# A minibinder against oomycete profilin

The target is profilin from Oomycota, a member of a family of small actin-binding proteins. Its binding site combines strands, loops and helices, with several charged side chains beside a small nonpolar patch.

Target sequence: MEGKTLRAANSSSNVLTDDASNNVTATEPVTLASLQESIKVHSEWVKHVVFDGEGKILASNVKPLEGEVAAFLKLFNKREDTMASGIVLLNEQYDVHRFHPPLVYGRRGDPSQEEGEGIAVCKVTQGSRTLCCLITYVYPTLSARAVPQLKEFCETQCKLL

Starting minibinder, 73 residues: QKFEYDDEEPTEEDYQKYKNDSLYLQVEYLAIKFGFNGVLPYALLRVMLYLEKNPGFKATEENKRKLMLFIFN

This is the structural model for those sequences.
Amino acid sequence: MEGKTLRAANSSSNVLTDDASNNVTATEPVTLASLQESIKVHSEWVKHVVFDGEGKILASNVKPLEGEVAAFLKLFNKREDTMASGIVLLNEQYDVHRFHPPLVYGRRGDPSQEEGEGIAVCKVTQGSRTLCCLITYVYPTLSARAVPQLKEFCETQCKLL
Amino acid sequence: QKFEYDDEEPTEEDYQKYKNDSLYLQVEYLAIKFGFNGVLPYALLRVMLYLEKNPGFKATEENKRKLMLFIFN
Repeated sequence: MEGKTLRAANSSSNVLTDDASNNVTATEPVTLASLQESIKVHSEWVKHVVFDGEGKILASNVKPLEGEVAAFLKLFNKREDTMASGIVLLNEQYDVHRFHPPLVYGRRGDPSQEEGEGIAVCKVTQGSRTLCCLITYVYPTLSARAVPQLKEFCETQCKLL
Repeated sequence: QKFEYDDEEPTEEDYQKYKNDSLYLQVEYLAIKFGFNGVLPYALLRVMLYLEKNPGFKATEENKRKLMLFIFN
């Protein structure tokens, strides 16, 4: 009786037990497509680059120049090096003002003025997987607003991808 | 007066300790008044802690706004 077989599969380990475990306990799966959609709700993010621990770009609205993504991967290694190097994206130099792993952020332009472009990078790790997301934002969006958005995005999307 | 970044990062313990502090709540009110939207509590804590550590800070409304702009940027 085929309908009964489907019902048993649905009621056994399947959907409620296993699927509910997979959907509920393991958190909802994130796909690249859904991650790209979730980025779109952040209309204040001028630029974004999502990349993995090997420097592979998974989603972006810009194309970093040669060597830039590799440099982003090193931003979390040593505070002194990162504070000295800053961040370079599309050949634009940003100063780093905060080094608080999993977050590194700063800006170009005078932070005491109503101007400039902020930049922030967040790194998340799930098991052996590493993902990073870099964003930029411009006045009137400040780091105190954009950085929390980035951290939450990384925790709810990137970490689960 | 030029502001300088510091290395201190407020903790969750700091937030729990100060979330109902009168100075913290005043900082929160002023951030809203100045139009700083969606600011995380730890950024508000940085402002509050700066004011506590710098009693000589001339706390005019413009100086507070500039301090907030610097800290929130």

All structures and effects on binding described here come from computation, not experiment.

Initially, the binder's N-terminal loop lies against target Arg79, His97, Arg98 and His100. A middle loop meets target Leu142, Ala144 and Pro148, while helix 4 and the terminal Asn73 reach target Arg107, Pro111 to Glu114, and Leu142 to Ala144. Each variant is made from, and compared with, the best design so far, called the current lead.

## The binder's loops and chain ends

With L40S, the predicted association with the target improves greatly. Binder Leu40 rests against target Pro148; serine gives up that contact, and its backbone hydrogen bonds to the backbone of target Ala144. The smaller side chain may let the two main chains approach. Binder Tyr5 also loses contact with target Arg98. This variant becomes the current lead.

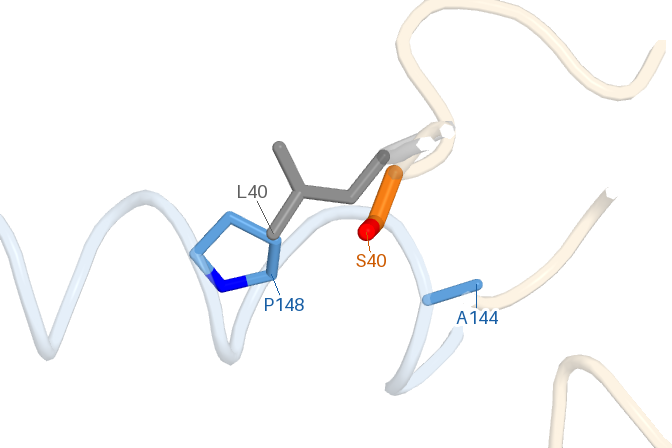
L40S beside target Ala144 and Pro148, with the old side chain gray, the new one orange and target residues blue. Each close-up shows one of several predicted models, with close polar atoms joined by dashes; the text goes by what most predictions agree on, which may be fewer bonds.

The D7L variant is predicted to be a far weaker binder than the current lead. Binder Asp7 forms a salt bridge with target Arg79, which leucine only grazes. Binder Glu9 gains a salt bridge to target Arg98, while Tyr5 loses its packing against target His97. The charge pair at position 7 appears hard to replace, and Asp7 stays.

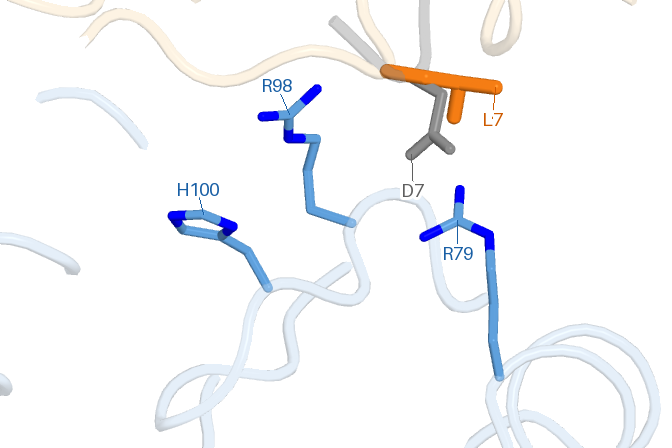
D7L with target Arg79, Arg98 and His100.

The M68F/N73Q variant binds about as tightly as the current lead in the model. Neither side chain at position 68, in helix 4, steadily touches the target. Gln73 loses the side-chain hydrogen bonds of Asn73 to target Arg107 and the Pro111 backbone, but bonds to Arg107 and Ser143 through its own backbone and reaches His97. Binder Arg65 loses its salt bridge to target Glu114. Gains and losses may cancel, and neither substitution is kept.

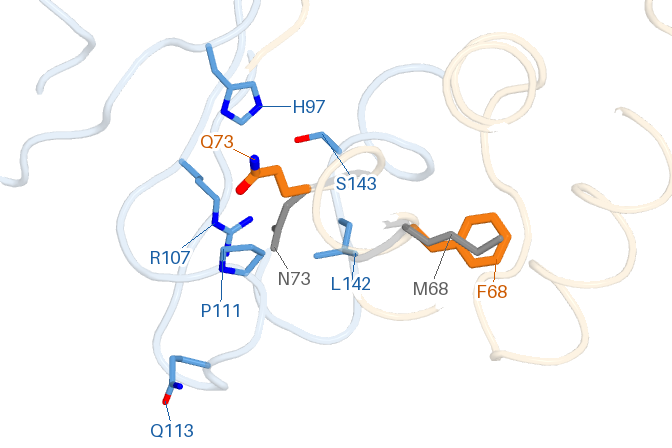
N73Q and M68F, with target residues including His97, Arg107, Pro111 and Ser143.

For E9K/V39T, the computed verdict is a greatly impaired binder. Lys9 touches target His100 as Glu9 does, but brings positive charge toward an arginine-bearing surface. In the middle loop, the more polar Thr39 keeps little of valine's contact with target Ala144. Either change could be responsible, and both are dropped.

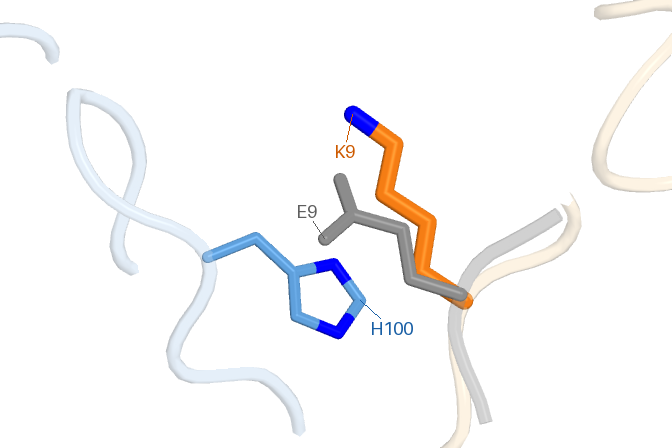
E9K beside target His100.

With Y5R and F72L, the modelled association improves. Arg5 keeps tyrosine's hydrogen bond and packing with target His97 but leaves Pro111. In helix 4, Leu72 preserves phenylalanine's nonpolar contacts with target Leu142 and Ala144 and its backbone bonds to Ser143 and Ala144. Elsewhere, binder Glu9 gains a salt bridge to target Arg98, while Arg65 and Asn73 gain hydrogen bonds to target Tyr139 and the Gln113 backbone, respectively. These additions may explain the gain, though neither substitution can be credited alone. Both enter the current lead.

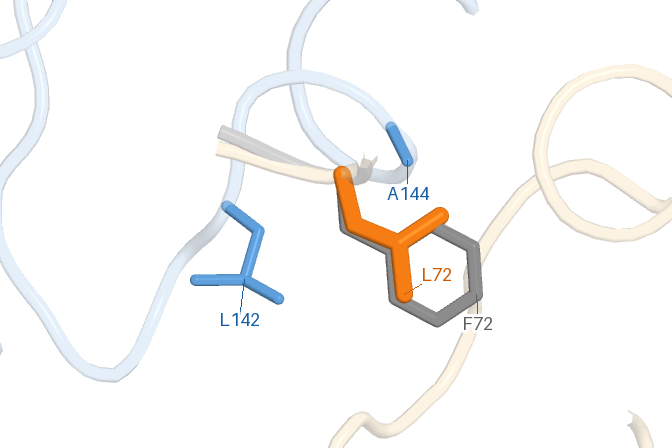
F72L against target Leu142 and Ala144.

## Helix 4 and the target's Pro111 loop

The L69Y/N73E variant is expected to be a much weaker binder. Binder Leu69 sits against target Ser112 and Leu142; the larger tyrosine meets Glu114, Tyr139 and Leu142. Glu73 forms a salt bridge with target Arg107 but lacks the amide that donates hydrogen bonds to the Pro111 and Gln113 backbones. The binder shifts, and its Phe70 leaves target Pro111. The new charge pair apparently cannot compensate, and the lead stands.

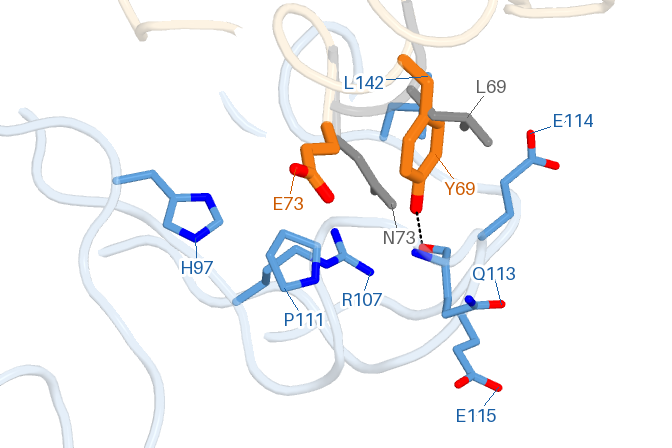
N73E and L69Y, with target residues including Arg107, Pro111, Glu114 and Leu142.

On its own, N73Q is predicted to bind less tightly than the current lead. Glutamine is one methylene longer, and the side-chain hydrogen bonds to target Arg107, Pro111 and Gln113 disappear as the binder moves. Its earlier neutral result came alongside M68F, in a lead lacking the Gln113 bond, so the value of asparagine's shorter reach may depend on context. Asn73 stays.

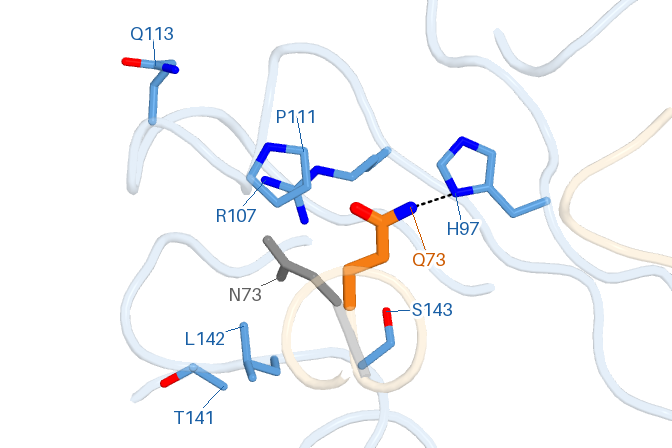
N73Q, with target residues including Arg107, Pro111, Gln113 and Ser143.

For L69P/F70P, the prediction is a severely impaired binder. In the lead, Leu69 contacts target Ser112 and Leu142, and Phe70 covers Pro111. The variant cannot be placed reliably on the target and is dropped. Proline lacks the backbone NH that a helix uses for hydrogen bonding, so two in succession probably disrupt helix 4.

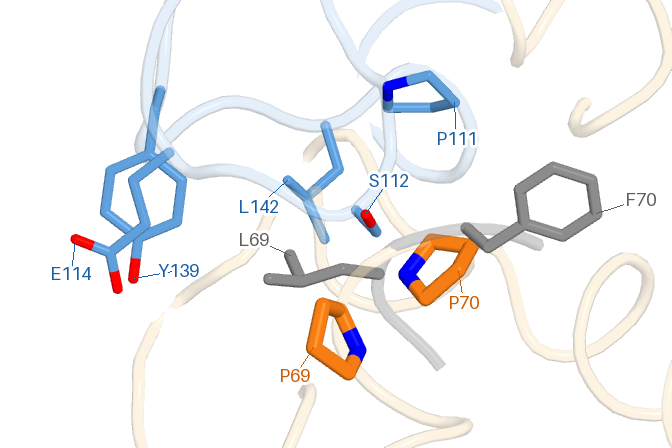
L69P and F70P laid onto the earlier design's pose, near target Pro111, Ser112 and Leu142.

With L69V, the computed association deteriorates sharply. Valine still touches target Ser112 but no longer reaches Leu142, and binder Asn73 loses its bond to the target Gln113 backbone. A shorter, beta-branched side chain seems to support this helix end less well, despite being nonpolar too. Leu69 stays.

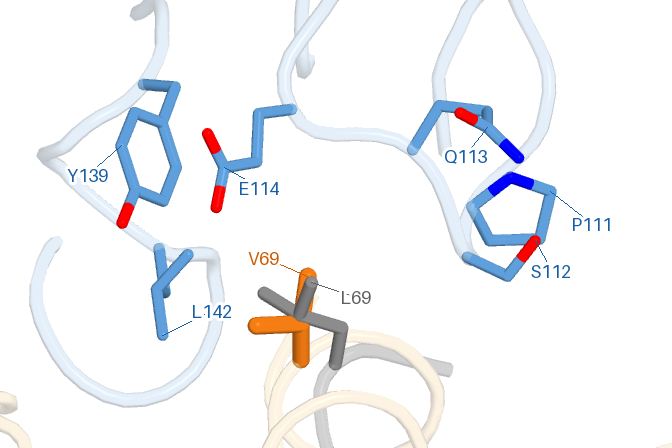
L69V, with target residues including Ser112, Gln113 and Leu142.

## The target's Arg98 face and Leu142 patch

The R5G variant is about equal to the current lead in predicted binding. Glycine gives up the hydrogen bond and packing with target His97, while binder Phe70 gains contact with target Ser112. The side chain at position 5 therefore seems to contribute little, although the lead keeps Arg5.

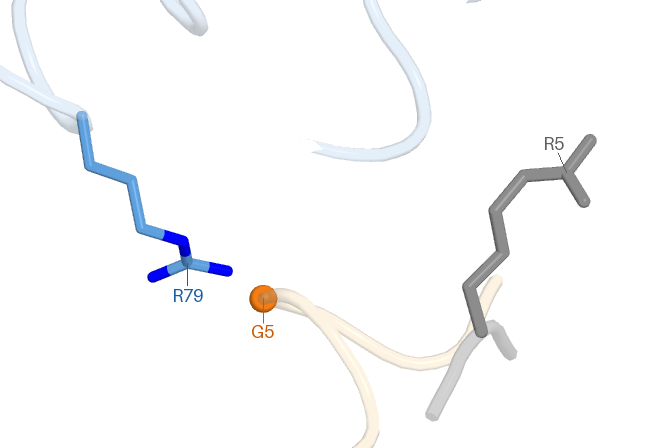
R5G with the old binder laid onto the new pose, showing target Arg79.

The R46N/L72Y variant binds far less tightly in the model. Binder Arg46, in helix 3, lies against target Arg98 despite their like charges, and Leu72 covers target Leu142 and Ala144. No dependable bound arrangement emerges for the variant, so contacts cannot locate the cause. Tyrosine's hydroxyl may suit the nonpolar patch poorly, or asparagine may be too short. Neither is kept.

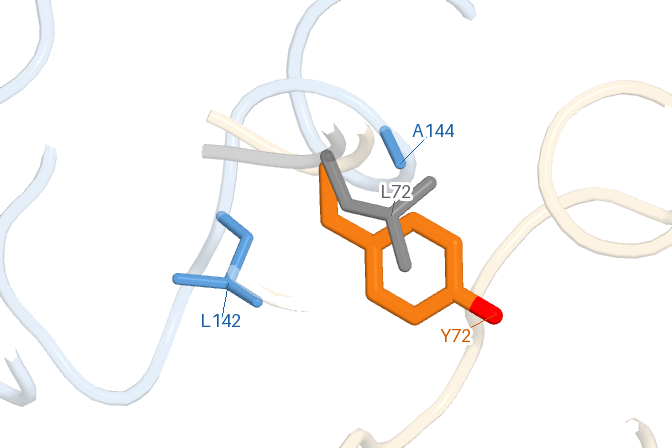
L72Y with target Leu142 and Ala144.

For E9Y/V39E, the computed verdict is a greatly impaired binder. Tyrosine removes the charge that pairs binder Glu9 with target Arg98, and glutamate puts a charge where Val39 meets the methyl group of target Ala144. Both are plausible costs, but the variant's placement is too uncertain to confirm either. The lead is unchanged.

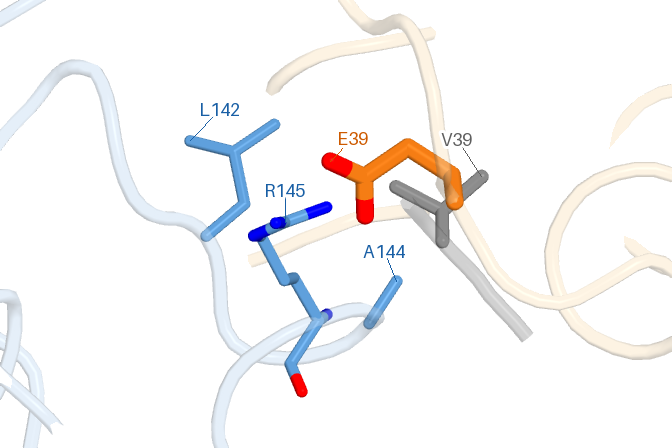
V39E near target Leu142, Ala144 and Arg145.

With R46L and R65K, the predicted association deteriorates greatly. Leu46 removes the like-charge pairing but scarcely reaches target Arg98. Lys65 keeps the salt bridge to target Glu114 without arginine's hydrogen bond to Tyr139. Binder Glu9 also loses its salt bridge, and Ser40 and Ala43 lose their hold on target Ala144. This wider loosening may be the cost, and both substitutions are dropped.

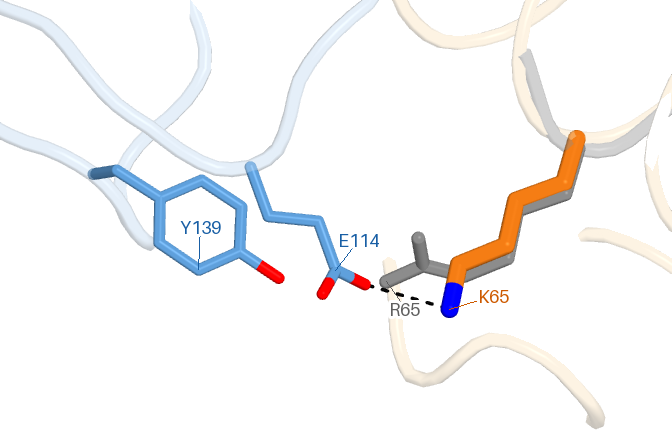
R65K with target Glu114 and Tyr139.

The N37Y/N73W variant is modelled as a far weaker binder. Position 37, in the middle loop, only brushes target Arg145 before and after. Trp73 spreads onto target Gly116, Glu117, Tyr137 and Tyr139 but forfeits asparagine's side-chain hydrogen bonds. The binder shifts, pulling Leu69 off target Ser112 and Phe70 off Pro111. Broader contact seems a poor exchange for a precise polar fit, and the pair is dropped.

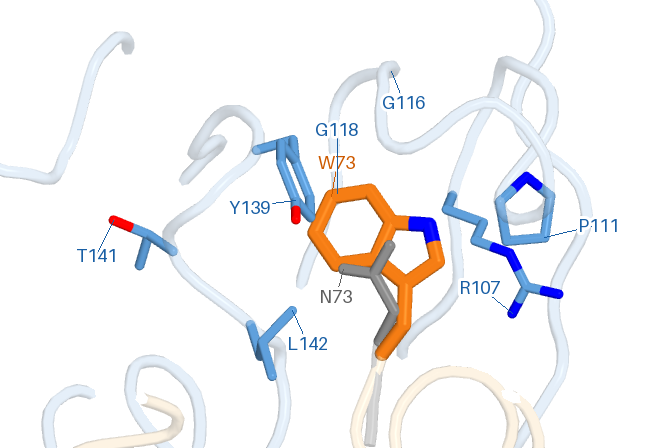
N73W, with target residues including Arg107, Pro111, Gly116 and Tyr139.

## The N-terminal backbone along target Arg98

The D6Q/N37Y variant is predicted to bind more tightly than the current lead. Gln6 keeps aspartate's backbone hydrogen bond to target Arg98, Tyr37 remains at the fringe of target Arg145, and binder Arg65 loses its bond to target Tyr139. These contacts do not explain the gain. The result does suggest that N73W caused the preceding loss, since both variants contain N37Y. Both D6Q and N37Y are carried forward.

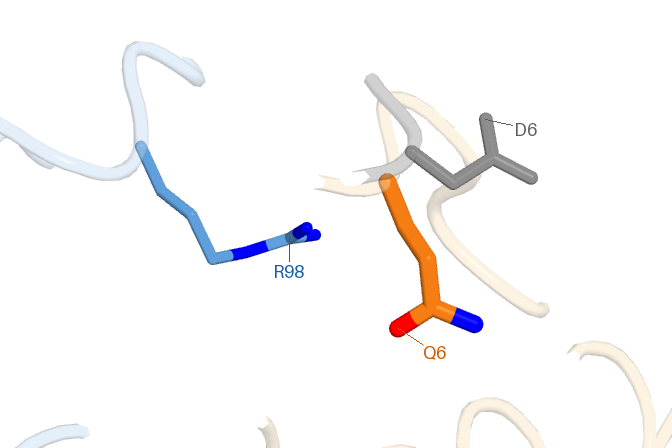
D6Q beside target Arg98.

For E8D/Y37A, the computed verdict is a roughly equivalent binder. Asp8 preserves the negative charge and the backbone bond to target Arg98, while Ala37, like tyrosine, hardly meets target Arg145. Binder Asp7 adds a hydrogen bond to target His100. The ring at position 37 seems dispensable here, but the lead stays as it is.

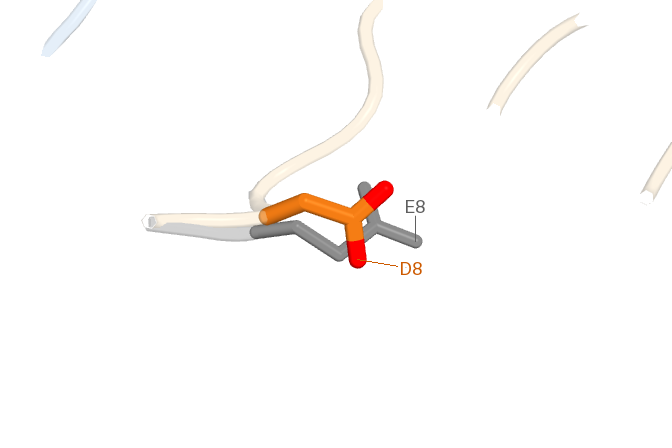
E8D, with no target residue close enough to be drawn.

With E8L and R46M, the modelled association deteriorates sharply. Leu8 loses both glutamate's charge and its backbone bond to target Arg98, while Met46 still lies against that arginine. New contacts from binder Leu69 to target Tyr139 and from Phe70 to Ser112 apparently do not compensate. Position 8 shows the clearer loss, but either substitution may contribute, and neither is kept.

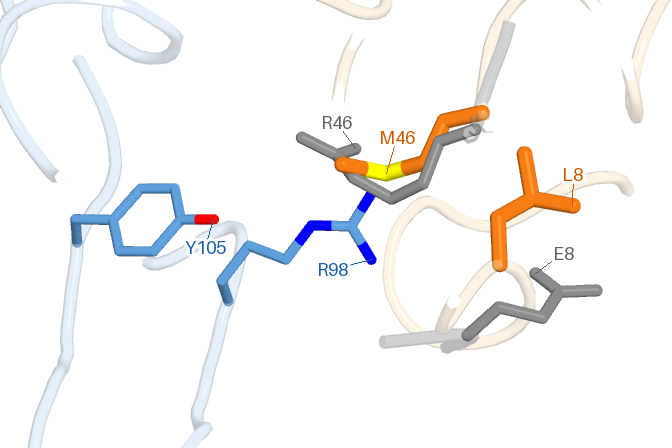
R46M and E8L with target Arg98 and Tyr105.

## The whole interface

The best design overall carries Y5R, D6Q, N37Y, L40S and F72L. It is predicted to bind far better than the starting design, with a confidently modelled interface.

Final sequence: QKFERQDEEPTEEDYQKYKNDSLYLQVEYLAIKFGFYGVSPYALLRVMLYLEKNPGFKATEENKRKLMLFILN

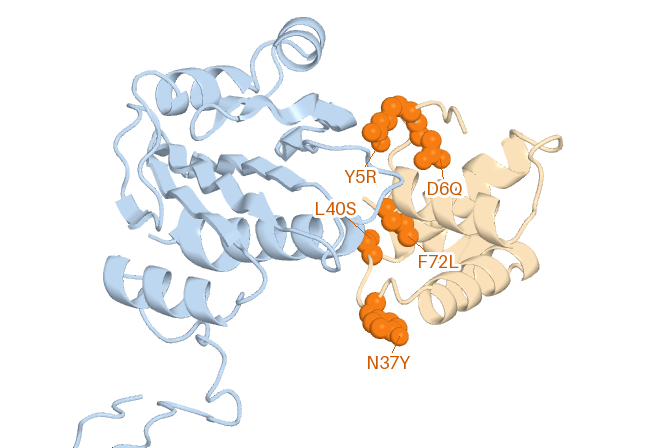
The final complex, with the target pale blue, the binder pale orange and side chains that differ from the start as orange spheres.

The predictions favor an acidic loop facing the target's arginines, with binder Asp7 paired to Arg79 and, less certainly, Glu9 and an acidic residue 8 near Arg98. Around target Leu142 and Ala144, they favor a small serine at binder position 40, which accompanies a backbone hydrogen bond, and probably nonpolar side chains at 39 and 72. Along the target's Pro111 loop, they favor an intact helix 4 presenting Leu69 and Phe70, followed by the short amide of Asn73. Binder Arg46 and Arg65 appear worth keeping, though neither is varied alone, while positions 5 and 37 look permissive.

The predictions disfavor removing the acids at binder positions 7 to 9, shortening Leu69, and placing prolines in helix 4. Paired substitutions also argue against polar residues at 39 and against acidic or bulky ones at 73, even where they add contacts.